Client: My target is a DUF982 domain-containing protein from Aminobacter sp. SR38, or possibly one domain of it: MDFAPPVLLKGPGFDLREIRSVADATAWLQEWPVNARSPFWYLASNALQGAVDGTMSTADAREAFEAFCKSSGLLLV

My starting binder is a nanobody, numbered sequentially along its chain: EVQLVESGGGVVQPGGSLRLSCVASRIGYRLGDVAWYRQTPGNQRDWLATILRSGISGYADSVKGRFTVSRDNAKNTVYLQMNSLRPEDTALYYCRDYNSNYWGQGTLVTVSS

This is the structural model for those sequences.
């Protein structure tokens, strides 16, 4: 389940990070600190699992993940 | 200044249903992404559901299958449909608009026999 084009994020030290798939986005969310998990984190986690389960499109899961990234100041564009 | 107004709270019996609404007070203001929370006295606000402007939504495990968040962008309104209500759902319910980070004043839901 690929994101085309990839989601572009700001990494630590200002380097570019590319999130290329549902699996990449899921891994990113699981590394997020538990005490900083916002309503957008939970929405994104739900949507990515829905894409895995076939109950949500990859495009919608990407949109939910982008909303999390935007709310956290990570989204490059 | 924009105020959010929650409405639709009240007293219902266990197993009952309520539909909450979240609107902005200012004409022309458009709600962005909206989340619903609830709070009991002495506790932190608990997240319940989020809905994006596009309509994509998600839920806390505690309310999945019983609560449905929706929106009507033409009416600039977000709803929370609450079914199969339980006494533990008794709380003050808030909406929060993430376009402006405003909160509503809350609407009280009491579930008791």
């Amino acid at each position: 389940m690929d994101f085309a084009p990839p989601v572009l994020l700001k990494g630590p030290g200002f380097d570019l990070r590319e999130i290329r798939s549902v699996a990449d986005a899921t891994a990113w969310l699981q590394e997020w600190p538990v005490n900083a998990r916002s309503p957008f984190w939970y929405l994104a986690s739900n949507a990515l699992q829905g894409a895995v389960d076939g109950t949500m499109s990859t495009a919608d899961a990407r949109e939910a993940f982008e909303a999390f990234c935007k709310s956290s100041g990570l989204l490059l564009v | 200044e924009v105020q959010l107004v929650e409405s639709g709270g009240g007293v219902v019996q266990p197993g009952g249903s309520l539909r909450l609404s979240c609107v902005a007070s200012r004409i022309g203001y458009r709600l962005g992404d909206v989340a619903w929370y609830r709070q009991t006295p002495g506790n932190q606000r608990d997240w319940l559901a989020t809905i994006l402007r596009s309509g994509i939504s998600g839920y806390a495990d505690s309310v999945k299958g019983r609560f449905t968040v929706s929106r009507d962008n033409a009416k600039n309104t977000v709803y929370l449909q609450m079914n199969s209500l339980r006494p533990e759902d008794t709380a003050l319910y808030y909406c929060r608009d993430y376009n402006s980070n405003y909160w509503g004043q809350g609407t009280l839901v009491t579930v008791s026999s």

Where does it sit?

Consultant: On a helical surface where the target's P39, F40, Y42 and L43 form a hydrophobic patch, with N46 and the acidic D60 and E63 nearby. All structures and binding outcomes here are computed by a model, not measured.

Client: Is the mutant with D to I at position 33 and S to W at position 57 a stronger binder?

Consultant: No, it's predicted to be far weaker. The binder's D33, in CDR1, rests against the target's F40, while S57, in CDR2, grazes the target's L43. The mutant has no reliable pose, and either swap could be responsible.

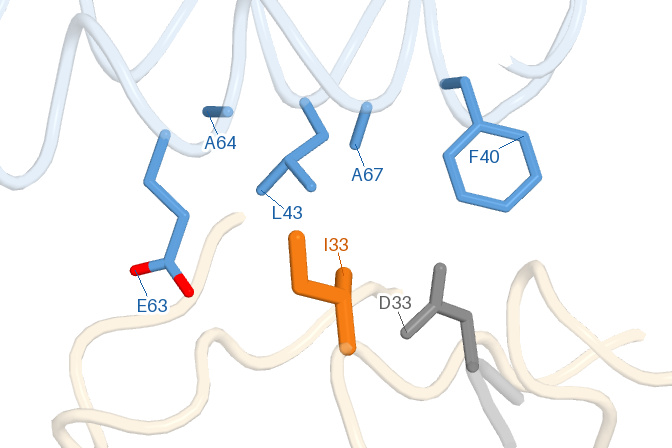
D to I at position 33, with the old side chain gray, the new one orange, and target residues including F40 and L43 blue. Only one of the repeated predictions is pictured each time, with dashes for its possible hydrogen bonds; the description keeps to bonds found in a majority of the models.

Client: Weaker or stronger: the binder with I to H at position 56?

Consultant: Much weaker, by prediction. I56, in CDR2, packs against the target's D60 and E63, and with histidine the model finds no convincing placement. A flat, polar ring may fit poorly where a branched hydrocarbon sits.

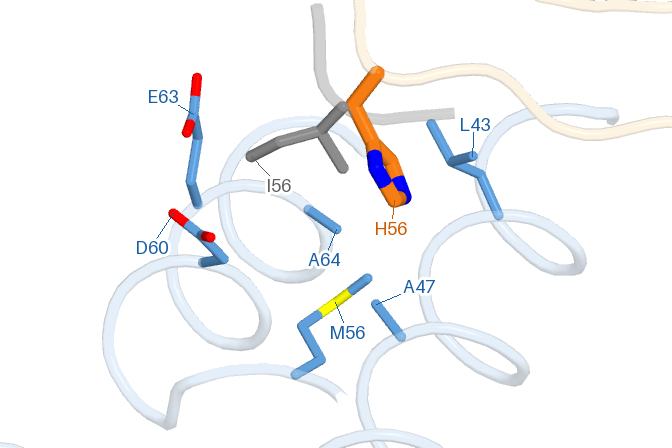
I to H at position 56, near the target's M56, D60 and E63.

Client: Suppose someone swaps I to L at position 56. Is that an upgrade?

Consultant: No, the prediction is more of a wash. Leucine keeps the target's D60 and E63 and adds its M56 and A64, while the binder's L52 reaches E63. The similar side chain seems tolerated, but the extra contacts bring no gain, so isoleucine stays.

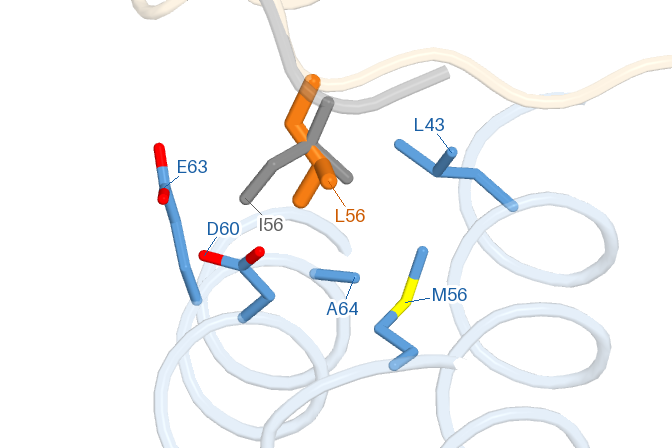
I to L at position 56, with the target's M56, D60, E63 and A64.

Client: True or false: G to S at position 32 with S to A at position 57 outperforms the running best.

Consultant: False, it's expected to underperform. G32, in CDR1, has no steady target contact and S57 only brushes the target's L43, yet the pose becomes uncertain. Those contacts don't explain the loss.

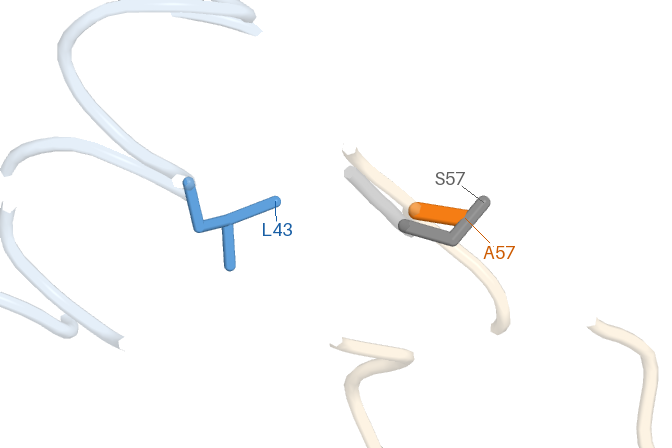
S to A at position 57, beside the target's L43.

Client: Does R to D at position 30 with S to T at position 100 make a stronger binder?

Consultant: No, a weaker one in the model. Neither position 30, in CDR1, nor 100, in CDR3, holds a steady target contact before or after. The first swap reverses a charge, but the contacts reveal no cause.

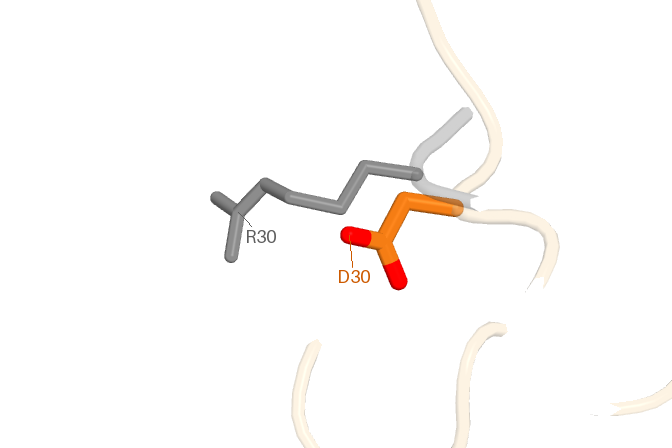
R to D at position 30, with no target residue close enough to draw.

Client: Weaker or stronger: I to K at position 56 with Y to I at position 98?

Consultant: Predicted to be far weaker. I56 loses its branched shape, and Y98, in CDR3, loses the ring that lies against the target's F40. Lysine might seem suited to the target's D60 and E63, but this pair yields no dependable pose.

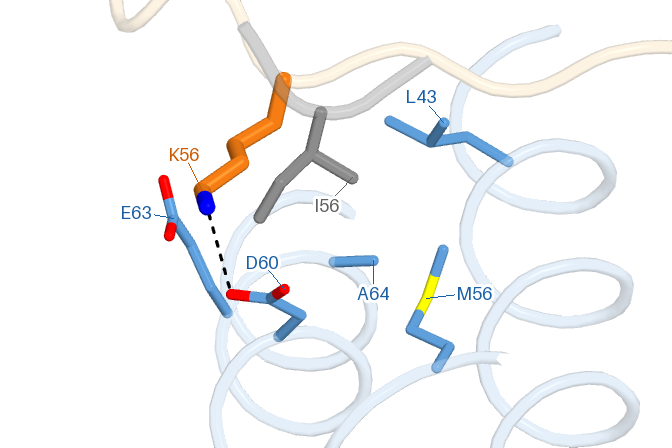
I to K at position 56, near the target's D60 and E63.

Client: Suppose we make L to M at position 52 and G to S at position 58. An upgrade?

Consultant: No, a predicted downgrade. In CDR2, L52 nestles among the target's F40, L43 and A67, while G58 skims its L43 and N46. The mutant's placement is uncertain. Flexible methionine may fill that spot less well, though the swaps aren't separated.

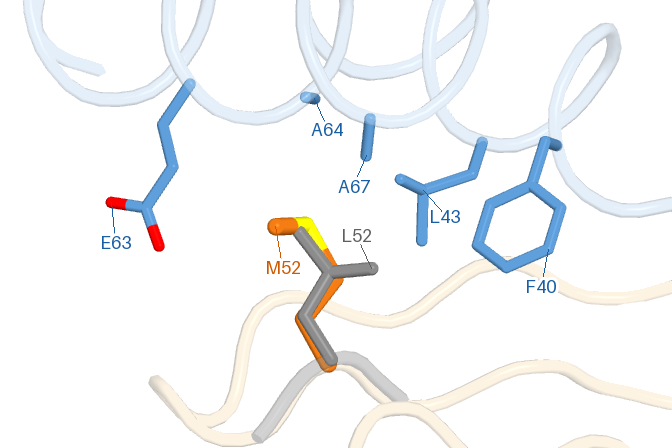
L to M at position 52, among the target's F40, L43 and A67.

Client: True or false: D to S at position 33 with I to L at position 56 beats the running best.

Consultant: False, it's computed to fall far short, with no trustworthy pose. Since leucine at 56 is neutral alone, the likely cause is losing D33, which lies against the target's F40.

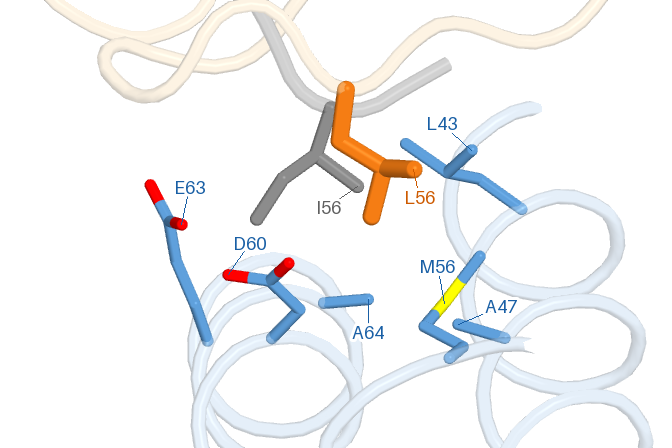
I to L at position 56, near the target's L43, D60 and E63.

Client: Is the mutant with Y to N at position 59 a stronger binder?

Consultant: Yes, it's predicted to be stronger, and becomes the running best. Y59, in CDR2, makes a backbone hydrogen bond to the target's N46, whereas the smaller asparagine hardly reaches that residue. The contacts don't account for the gain.

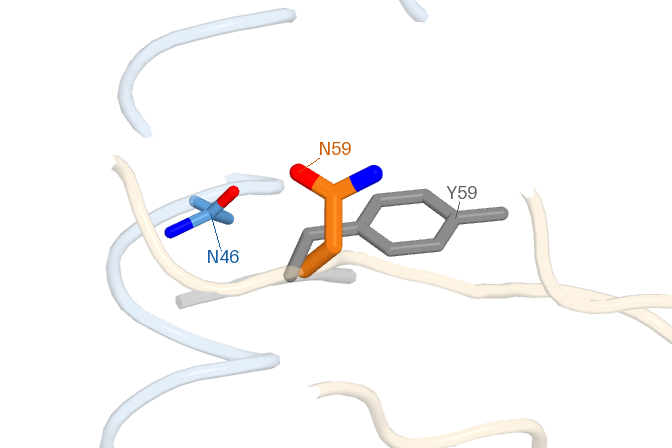
Y to N at position 59, beside the target's N46.

Client: Weaker or stronger: D to I at position 33 with S to F at position 57?

Consultant: Much weaker in the prediction, with no settled pose. D33's contact with the target's F40 is again at stake, and S57, which now brushes the target's L43 and M56, again becomes a bulky ring. Either could be the problem.

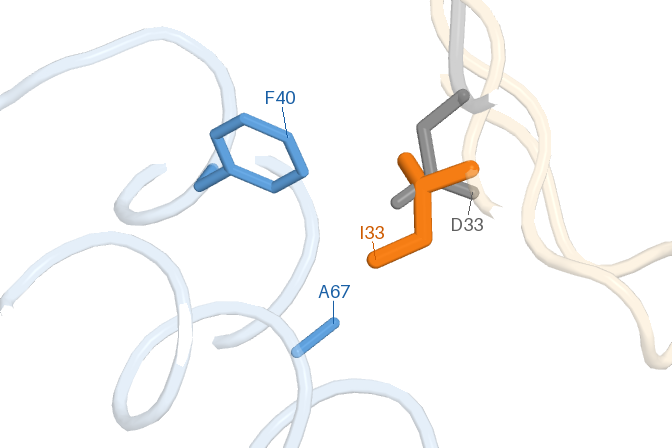
D to I at position 33, with the target's F40 and A67.

Client: Suppose we swap I to A at position 56 and Y to W at position 98. Does binding improve?

Consultant: No, the model sees a large downgrade and can't place the binder reliably. Alanine may be too short to pack on the target's D60 and E63, or tryptophan too large for tyrosine's place against its F40.

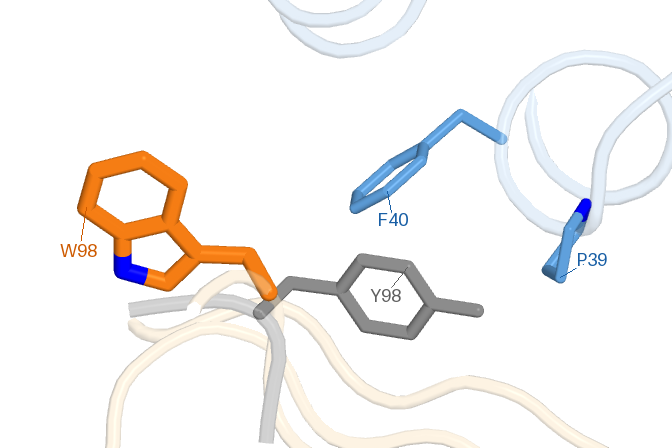
Y to W at position 98, laid onto the earlier design's pose beside the target's P39 and F40.

Client: True or false: D to F at position 33 with I to N at position 56 outperforms the running best.

Consultant: False, it's expected to do far worse. A ring replaces the small acid against the target's F40, and a polar amide replaces the hydrocarbon against its D60 and E63. No credible pose emerges to separate their effects.

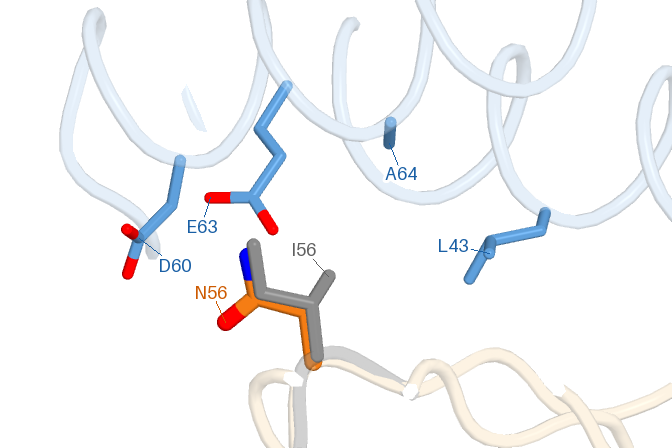
I to N at position 56, laid onto the earlier design's pose near the target's D60 and E63.

Client: Does I to M at position 56 give a stronger binder?

Consultant: No, it's modelled as weaker. The new methionine still packs on the target's D60 and E63 and adds the target's own M56. Given the results with leucine and histidine, this spot seems to prefer a branched aliphatic shape.

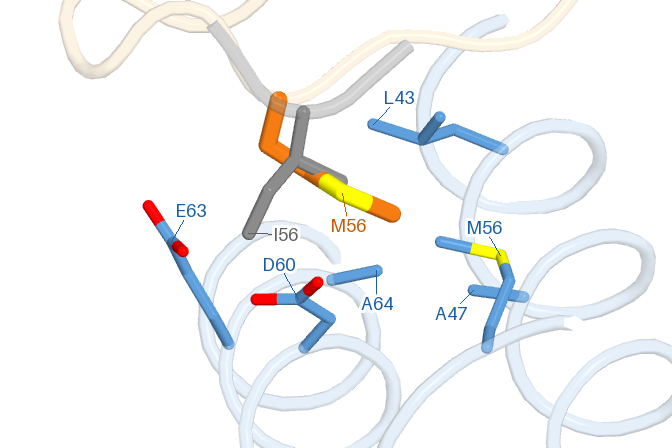
I to M at binder position 56, with the target's M56, D60 and E63.

Client: Weaker or stronger: the binder with S to A at position 54?

Consultant: Weaker, the model predicts. S54, in CDR2, hydrogen-bonds to the target's E63. Alanine lacks the hydroxyl and makes only a glancing contact, so the lost bond probably explains the drop.

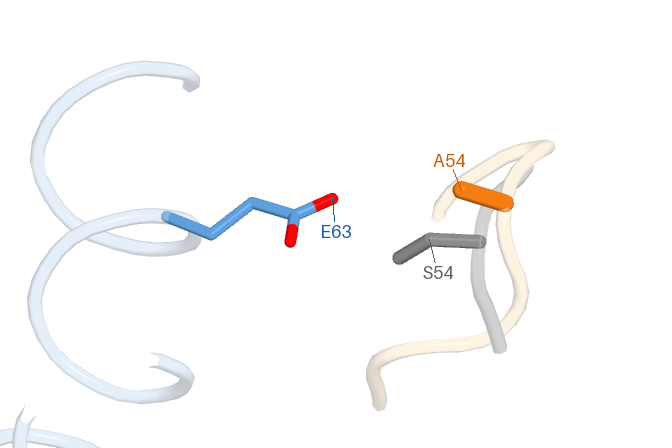
S to A at position 54, beside the target's E63.

Client: Suppose someone swaps L to Y at position 52. Is that an upgrade?

Consultant: No, a steep predicted downgrade. Leucine fits among the target's F40, L43 and A67, while tyrosine leaves the pose unresolved. That hydrophobic nook probably needs leucine's compact shape.

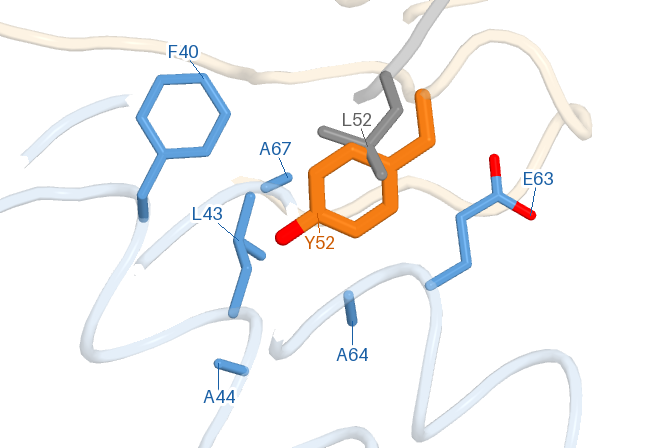
L to Y at position 52, among the target's F40, L43 and A67.

Client: True or false: T to D at position 50 with I to F at position 56 beats the running best.

Consultant: False, it's predicted to trail badly, without a reliable pose. T50, in CDR2, packs on the target's L43 and now hydrogen-bonds to the backbone of its P39. Burying a charge there could be costly, as could forcing a ring against the target's D60 and E63.

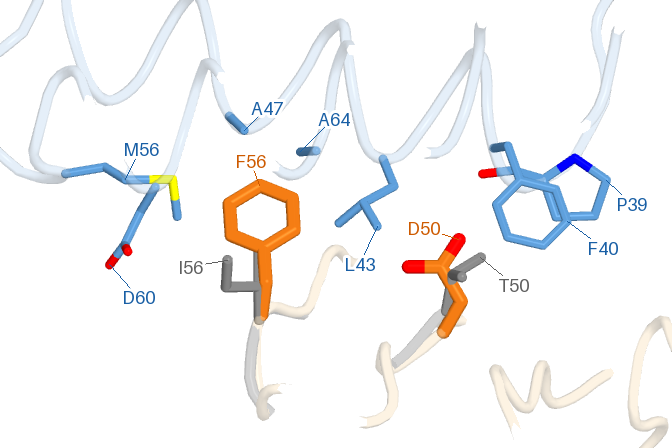
T to D at position 50 and I to F at position 56, laid onto the earlier design's pose near the target's P39, L43 and D60.

Client: Is the mutant with T to V at position 50 and Y to F at position 98 a stronger binder?

Consultant: Yes, stronger by prediction, so both swaps enter the running best. Valine gives up threonine's hydrogen bond but packs on the target's P39, F40 and L43, and F98 keeps the contact with F40. The binder's I56 gains L43, while its A35 loses P39. Removing two hydroxyls plausibly suits this hydrophobic patch, though neither swap is isolated.

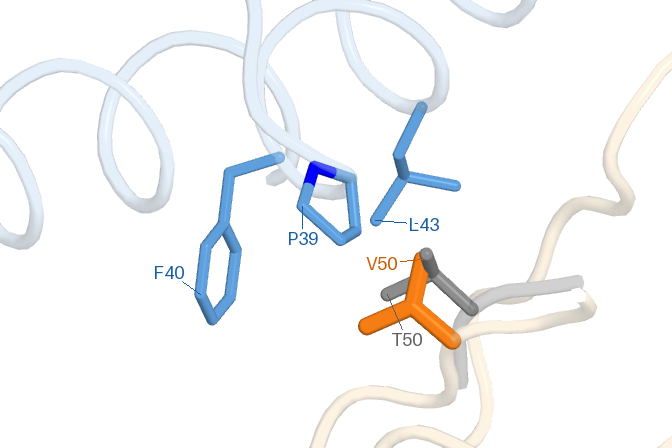
T to V at position 50, against the target's P39, F40 and L43.

Client: Weaker or stronger: G to S at position 58 with F to Y at position 98?

Consultant: Predicted to be stronger, and both carry forward. Where glycine only grazes the target's L43, serine packs on it and hydrogen-bonds to the target's N46. The restored Y98 still meets F40. The new bond may help, but the swaps share the credit, and serine at 58 also appears in the earlier, losing mutant with M52.

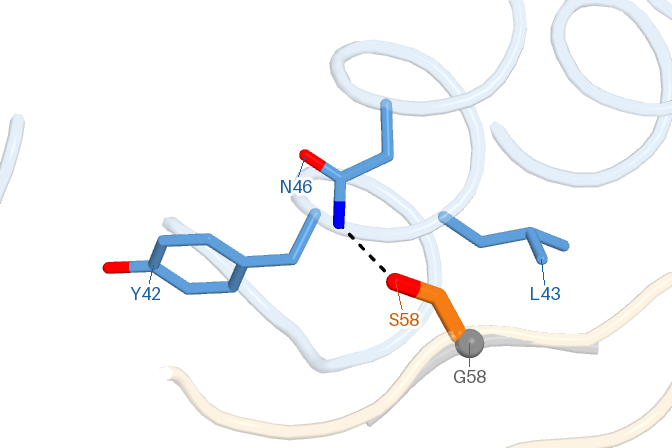
G to S at position 58, near the target's Y42, L43 and N46.

Client: Suppose we make D to V at position 33 and I to N at position 56. An upgrade?

Consultant: No, a large computed downgrade. The binder's contacts with the target's F40 through D33, and with D60 and E63 through I56, give way to an uncertain pose. Either swap could be to blame.

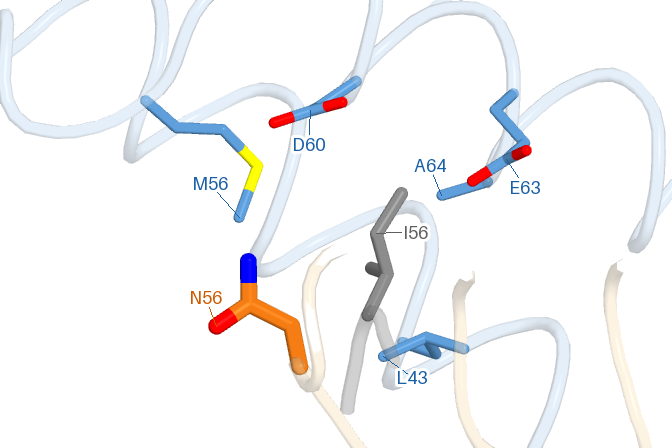
I to N at position 56, near the target's L43, D60 and E63.

Client: Which design is best overall?

Consultant: The one with T to V at position 50, G to S at position 58 and Y to N at position 59: EVQLVESGGGVVQPGGSLRLSCVASRIGYRLGDVAWYRQTPGNQRDWLAVILRSGISSNADSVKGRFTVSRDNAKNTVYLQMNSLRPEDTALYYCRDYNSNYWGQGTLVTVSS

It's predicted to bind far better than the start, with moderate confidence in the interface.

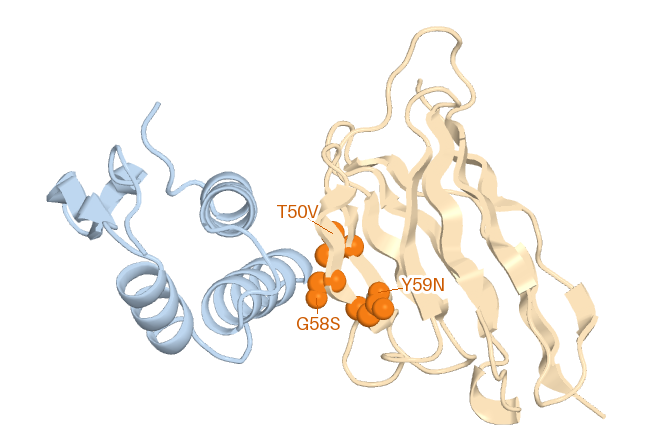
The final complex, with the target pale blue, the binder pale orange and the changed side chains as orange spheres.

Client: So what does this target want from a binder?

Consultant: The predictions favor compact hydrophobic side chains, the binder's V50 and L52, over the target's P39, F40, L43 and A67. Framework W47 covers the target's P39 and Y42, though no swap tests it, and tyrosine or phenylalanine at 98 meets F40. Binder position 56 prefers isoleucine or leucine, despite its acidic neighbors. Serines at 54 and 58 offer hydrogen bonds to the target's E63 and N46, and asparagine is favored over tyrosine at 59 for unclear reasons.

They also favor keeping D33, since every mutant replacing it fares far worse, although each carries a second swap. Avoid tyrosine at 52, histidine or methionine at 56, and losing the hydroxyl at 54. A charge at 50 and large rings at 57 are suspect too, but only on the evidence of paired swaps.